The target is a YhcH/YjgK/YiaL family protein from Paenibacillus: MMLGWLADASGRTEYAGIEEALAALKSLAADDWPEGKTVIDGDRLYATVMKATGKLADGLPAEAHERYIDVHLLLEGEETIGWSPRREPIPLVKPYDEETDYLLAAPASDEVMLQLSPGMFAAFYPWDLHRPGLGEGGALRKAVVKLRIDN

The starting binder is a nanobody: QVQLQESGGGSVQAGGSLTLSCAASGYTFRELVIGWFRQAPGKENEGVAAILVRYNYTTYADSVKGRFTISRDNAKDTVYLRMNSLKPEDTAIYYCASSKPRPGFINLLEYWGQGTQVTVSS

Predicted starting complex, target first:
Amino acid sequence: MMLGWLADASGRTEYAGIEEALAALKSLAADDWPEGKTVIDGDRLYATVMKATGKLADGLPAEAHERYIDVHLLLEGEETIGWSPRREPIPLVKPYDEETDYLLAAPASDEVMLQLSPGMFAAFYPWDLHRPGLGEGGALRKAVVKLRIDN
Amino acid sequence: QVQLQESGGGSVQAGGSLTLSCAASGYTFRELVIGWFRQAPGKENEGVAAILVRYNYTTYADSVKGRFTISRDNAKDTVYLRMNSLKPEDTAIYYCASSKPRPGFINLLEYWGQGTQVTVSS
Repeated sequence: MMLGWLADASGRTEYAGIEEALAALKSLAADDWPEGKTVIDGDRLYATVMKATGKLADGLPAEAHERYIDVHLLLEGEETIGWSPRREPIPLVKPYDEETDYLLAAPASDEVMLQLSPGMFAAFYPWDLHRPGLGEGGALRKAVVKLRIDN
Repeated sequence: QVQLQESGGGSVQAGGSLTLSCAASGYTFRELVIGWFRQAPGKENEGVAAILVRYNYTTYADSVKGRFTISRDNAKDTVYLRMNSLKPEDTAIYYCASSKPRPGFINLLEYWGQGTQVTVSS
């Protein structure tokens, strides 16, 4: 799991593994954040921009992926993302599905809350459980970039 | 295009019970996340309960745990909120709300109902 500011991310070695995802976010910024899915490189690199008028509930499950890194960027409003290390046994709500590349797990009791401000990103790897869409506030706008993990 | 219609609101004495219904249409019911919100006068919206319909995974706000139960009826494409042991503090407009679960977006509200009033008298 990595945290940072998109504006400060260029040339930093700690972000070397997600440079393409950060570049994709900068490209979307130049296009004024087109809503919906933007394909950058087939199924290897794509982004989704979404606007929400609120958040459903604090107790909805965490997610993890196996084929992709998730990079979440807050554009407007407020979002808290719960983070925990992926640790067996996983309290599954939804088993992993290869076609959608995600599982759902009940929230961990020792979850860490990551408060994002607009312009902040959080990157989650397959060993990260993440629970987006938490915290106070109603309306928000965010981008999620999916970057496939190559061999 | 998900459409949500609430019903079952009304007035009840403290200690009483009500059941709210949320009928969903315009999308595959089992693929929805459906939640209930409430807004009391002068207060911000409070999430009350939510269900991932396909998995029957339910979650509740601490203020209603043990008193409220969310459930689904897949045959009627309807989610229910059974509210027991009602208190005057439960007086609010109750909204059904929904999202289509997608990685990174399952908790983000996309669709709203019009709301139904619940009034609990002392």

The site centres on the target's stretch from Met50 to Pro61, a strand running into a loop that presents Leu56 and Leu60, with Glu63, Pro132, Gly133, Leu140 and Lys142 alongside. The nanobody's CDR3 lies along this stretch, while CDR2 meets the end of the loop. Numbering is sequential along each chain and follows no antibody scheme. All structures and binding outcomes here are computed predictions about the interface, untested by experiment.

Round 1 makes F105V in CDR3, and predicted affinity is far lower. The phenylalanine spreads across target Thr48, Met50, Lys142 and Val144, whereas valine reaches only Met50. The neighbouring binder Gly104 also loses its hydrogen bond to target Lys142, so the ring probably helps seat the loop as well as covering surface. The starting design remains the current lead.

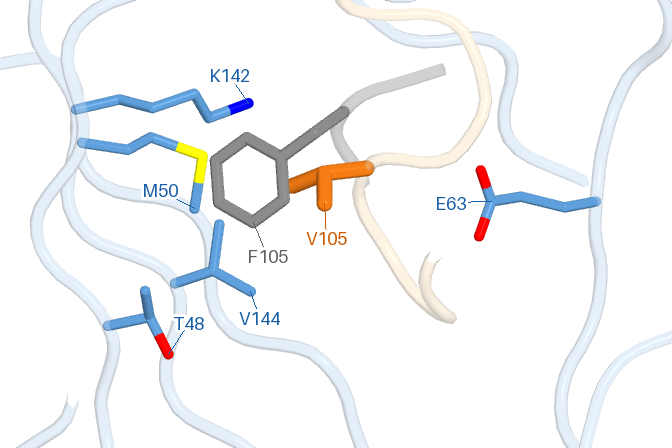
F105V is shown with the old side chain in gray, the new one in orange, and target Thr48, Met50, Glu63, Lys142 and Val144 in blue. Only one of the repeated predictions is pictured each time, with dashes for its possible hydrogen bonds; the discussion ignores those that don't recur across predictions.

Round 2 combines G104L and L108G, and the pair is predicted to bind much more weakly. Gly104 hydrogen-bonds through its backbone to target Glu63 and Lys142; leucine gives that up for a contact with Val144. At 108, glycine abandons the leucine's contacts with target Met50, Ala52, Leu140 and Lys142, and the whole binder shifts. Either mutation could be responsible, and neither is kept.

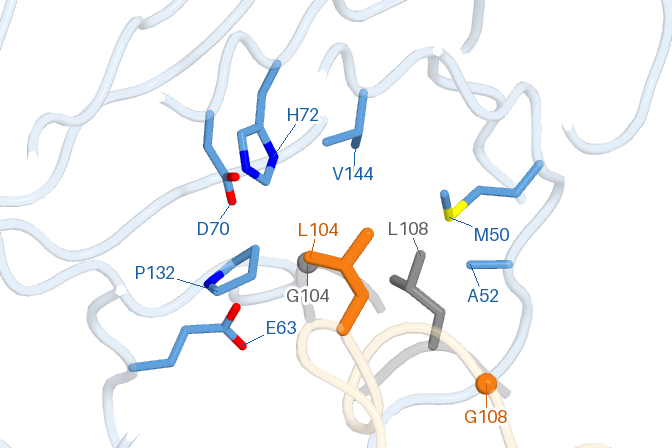
G104L and L108G appear among target residues including Met50, Ala52, Glu63 and Val144.

Round 3 pairs S99A with L109I, and predicted affinity is higher. Residue 99 only grazes target Leu56, before and after. Ile109 keeps the leucine's backbone pairing with target Thr53 and Gly54, still lies against Gly54, Lys55 and Leu56, and adds a backbone hydrogen bond to Thr53. A β-branched residue favours an extended backbone, which may suit this pairing, though the round cannot separate the mutations. Both enter the current lead.

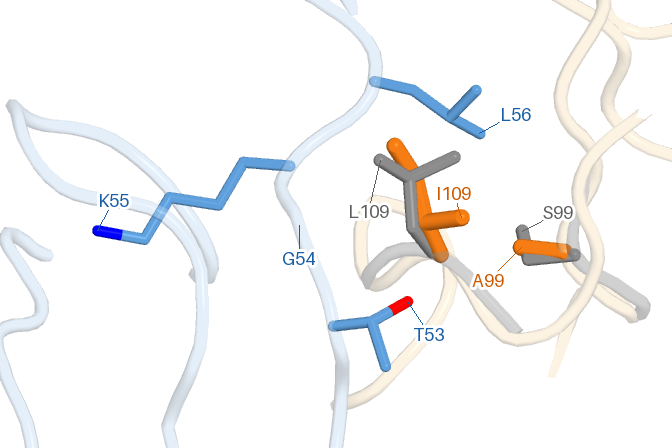
S99A and L109I are drawn beside target Thr53, Gly54, Lys55 and Leu56.

With N107V in round 4, the nanobody is predicted to bind far worse. The asparagine side chain hydrogen-bonds to the backbone of target Leu56, Ala57 and Gly133, bridging separate loops, while its own backbone pairs with Leu56. Valine still touches target Leu60 and Gly133 but makes none of these bonds. This spot apparently needs a polar group to satisfy the target's main chain, and Asn107 stays.

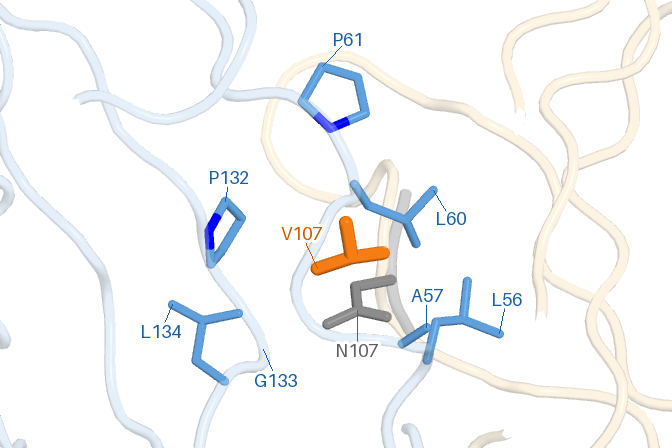
N107V sits among target residues including Leu56, Ala57, Leu60 and Gly133.

Round 5 tries T59S in CDR2, leaving predicted affinity about the same. Both residues rest against target Gly59, and serine adds a hydrogen bond to its backbone. Such a bond may gain little if it merely replaces one to water. The current lead keeps threonine.

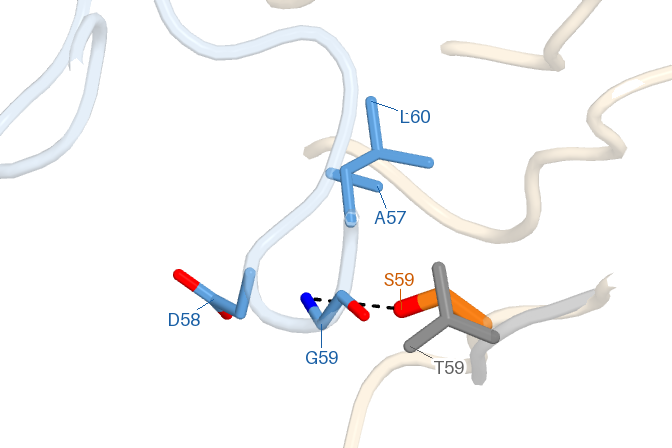
T59S is shown next to target Ala57, Asp58, Gly59 and Leu60.

Round 6 makes I106L, and predicted binding is essentially unchanged. In the current lead, Ile106 touches target Pro61; leucine holds that contact and also reaches Leu104. The isomers seem to offer comparable hydrophobic cover in this setting, and the mutation is not carried forward.

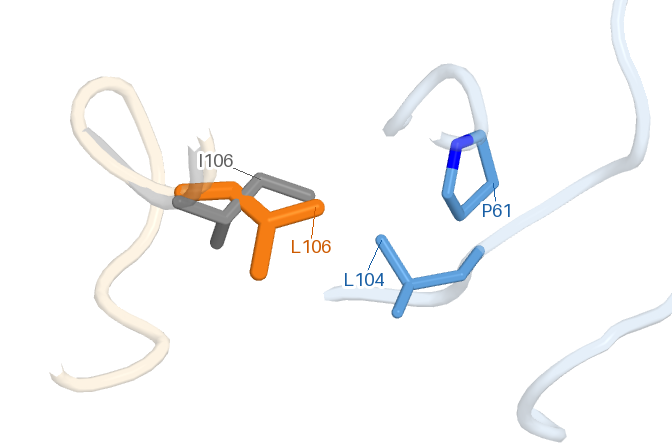
I106L appears with target Pro61 and Leu104.

Round 7 introduces L108F, which is predicted to bind more tightly. Leucine contacts target Met50, Ala52, Leu140 and Lys142. The ring keeps Ala52 and Leu140, leaves the others, and extends over Thr53, Gly54, Pro132 and Gly133. Glycine and proline offer surfaces that a flat aromatic face can cover well, which plausibly outweighs the loss of binder Ile109's backbone bond to target Gly54. Phe108 joins the current lead.

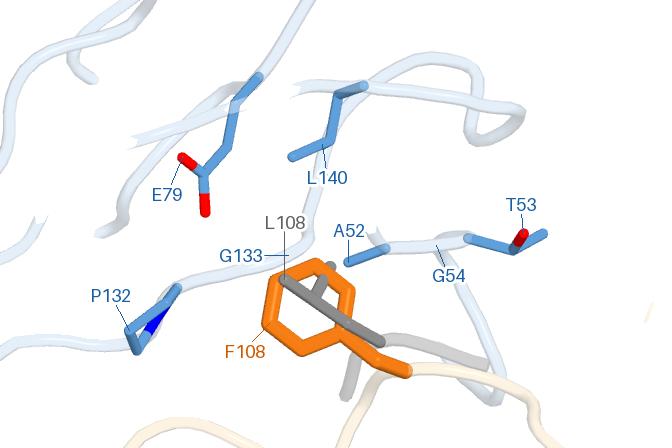
L108F is surrounded by target residues including Ala52, Gly54, Pro132, Gly133 and Leu140.

In round 8, Y57W lowers predicted affinity. The tyrosine lies against target Leu60, Pro61 and Val93 and hydrogen-bonds to the backbone of Gly59. Tryptophan touches all of these but lacks the bond, suggesting that a larger ring is no substitute for a well-placed hydroxyl. Tyr57 is retained.

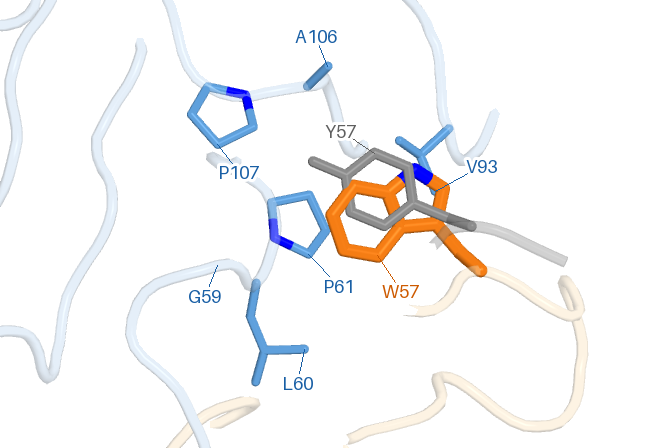
Y57W is drawn near target residues including Gly59, Leu60, Pro61 and Val93.

Round 9 tests R102F, and the design is predicted to bind worse. Neither side chain makes a lasting contact with the target, so the contacts do not explain the result. An effect on the shape of CDR3 is possible. The arginine stays.

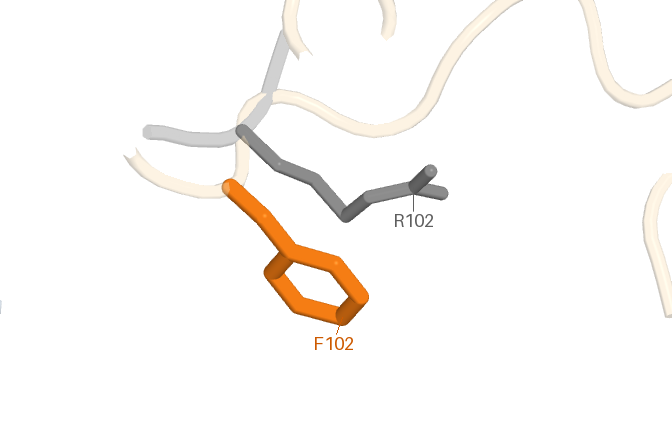
R102F is shown with no target residue near enough to draw.

Round 10 returns to I106L, now alongside Phe108, and predicted affinity is lower. This time leucine reaches target Leu104 at the expense of Pro61, whereas in round 6 it held both, and binder Leu52 loses touch with target Leu60. The effect of this swap seems to depend on its neighbours, and Ile106 remains.

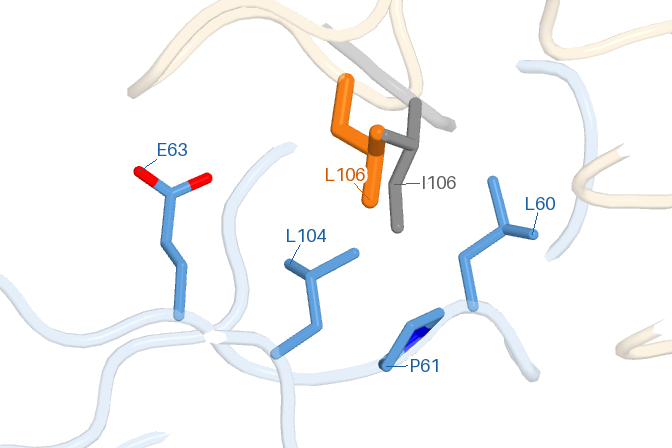
I106L is seen with target Leu60, Pro61, Glu63 and Leu104.

Round 11 places A97F at the base of CDR3, and the variant is predicted to bind much more weakly. Alanine scarcely reaches target Leu56, while phenylalanine presses against it. However, binder Ile109 loses target Lys55, and binder Glu44 comes close to the like-charged target Glu136. The ring may crowd a region already occupied by binder Val33, Phe37 and Ile109. It is not kept.

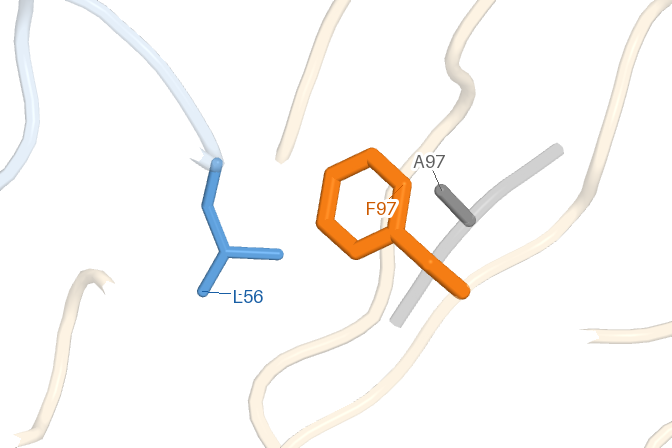
A97F is shown beside target Leu56.

Round 12 makes the reversion I109L, and predicted affinity is far lower. Leucine keeps the contact with target Leu56 but loses Lys55 and the backbone pairing with Thr53. Over in CDR2, Leu52 and Tyr57 also come away from target Leu60. Since Ala99 is still present, this isolates the value of isoleucine, at least next to Phe108; leucine did manage the pairing in the starting design. Ile109 stays.

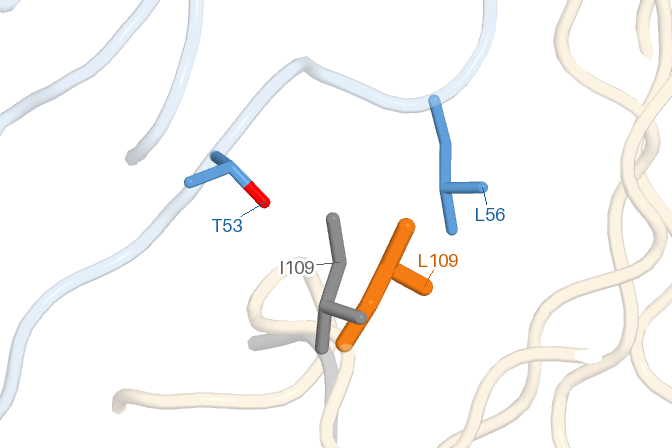
I109L is drawn with target Thr53 and Leu56, the old binder overlaid on the new pose.

Round 13 combines G104R and N107T, and the result is predicted to bind far worse. The binder can no longer be placed reliably on the target, so there are no new contacts to read. In the current lead, Gly104 bonds to target Glu63 and Asn107 to the backbone of target Leu56, Ala57 and Gly133. Arginine may be too bulky and threonine too short to preserve these bonds, but their effects cannot be separated. Both are dropped.

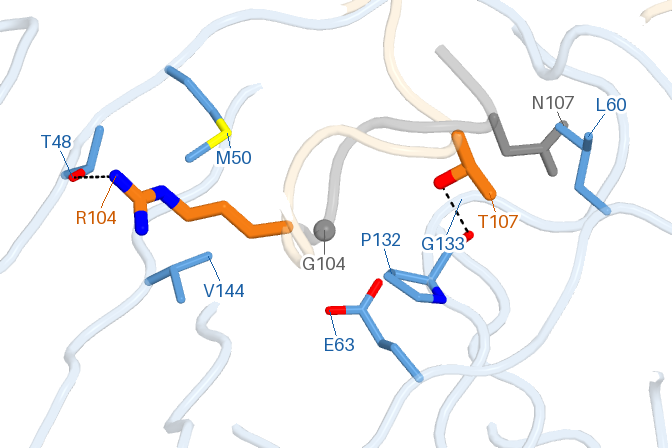
G104R and N107T appear with target residues including Met50, Leu60, Glu63 and Gly133.

With S98W in round 14, predicted affinity is lower. Tryptophan, like serine, only brushes target Leu56, while binder Ile109's backbone pairing moves from target Thr53 to Gly54. The added bulk may disturb the loop without covering useful surface. The current lead keeps Ser98.

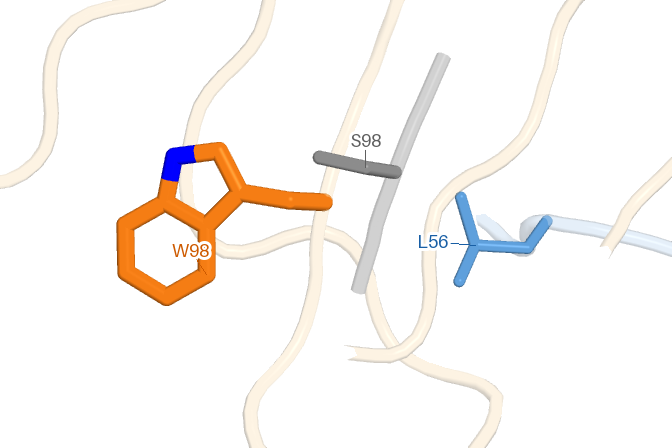
S98W is shown with target Leu56.

Round 15 makes P101L, and the nanobody is predicted to bind more tightly. Proline skims target Tyr102, and leucine lightly touches both Tyr102 and Leu104. Such marginal contacts hardly explain the gain; removing proline's backbone constraint may let CDR3 settle more comfortably. The mutation is kept.

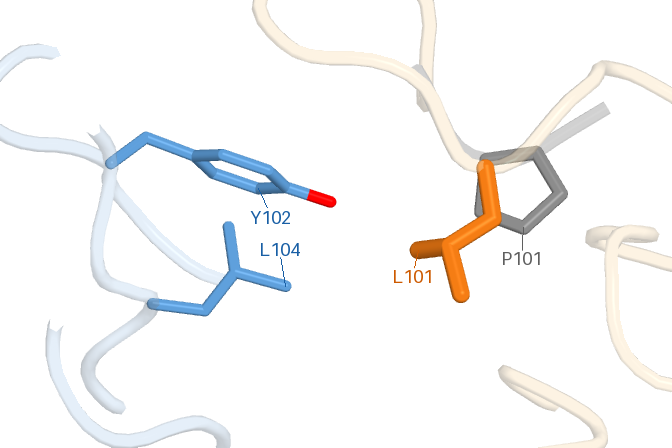
P101L is drawn near target Tyr102 and Leu104.

The best design overall carries S99A, P101L, L108F and L109I. Its interface is modelled with confidence, and it is predicted to bind far better than the start.

Its sequence is: QVQLQESGGGSVQAGGSLTLSCAASGYTFRELVIGWFRQAPGKENEGVAAILVRYNYTTYADSVKGRFTISRDNAKDTVYLRMNSLKPEDTAIYYCASAKLRPGFINFIEYWGQGTQVTVSS

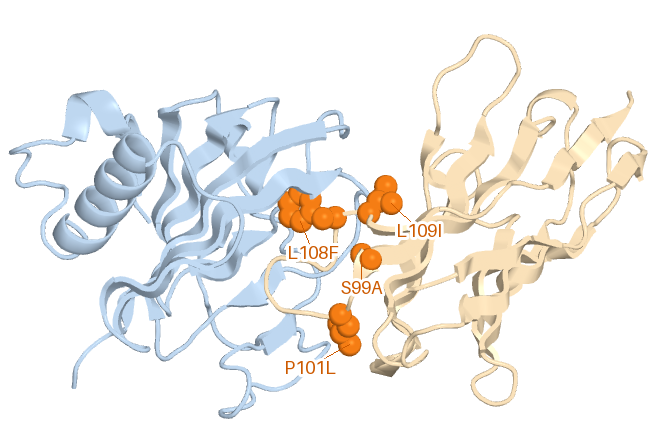
The whole final complex shows the target in pale blue and the binder in pale orange, with side chains that differ from the start as orange spheres.

Against this target, the predictions favour a binder that satisfies exposed backbone and covers the hydrophobic surface around it. CDR3 carries the core: an asparagine at 107 to bridge the target's loops, an aromatic ring at 108 over target Gly54, Pro132 and Gly133, and isoleucine at 109 to pair with target Thr53. Binder position 105 favours a large ring against target Met50, and 104 is best left as glycine, though it was only changed in pairs. In CDR2, Tyr57 supplies both a ring and a hydrogen bond, while 59 accepts threonine or serine. Leucine is favoured over proline at 101, and the separate contribution of Ala99 is unknown.

The predictions argue against shrinking the hydrophobic anchors, trading hydrogen bonds to the target's backbone for nonpolar contact, and putting bulky aromatics at binder positions 97, 98 or 102.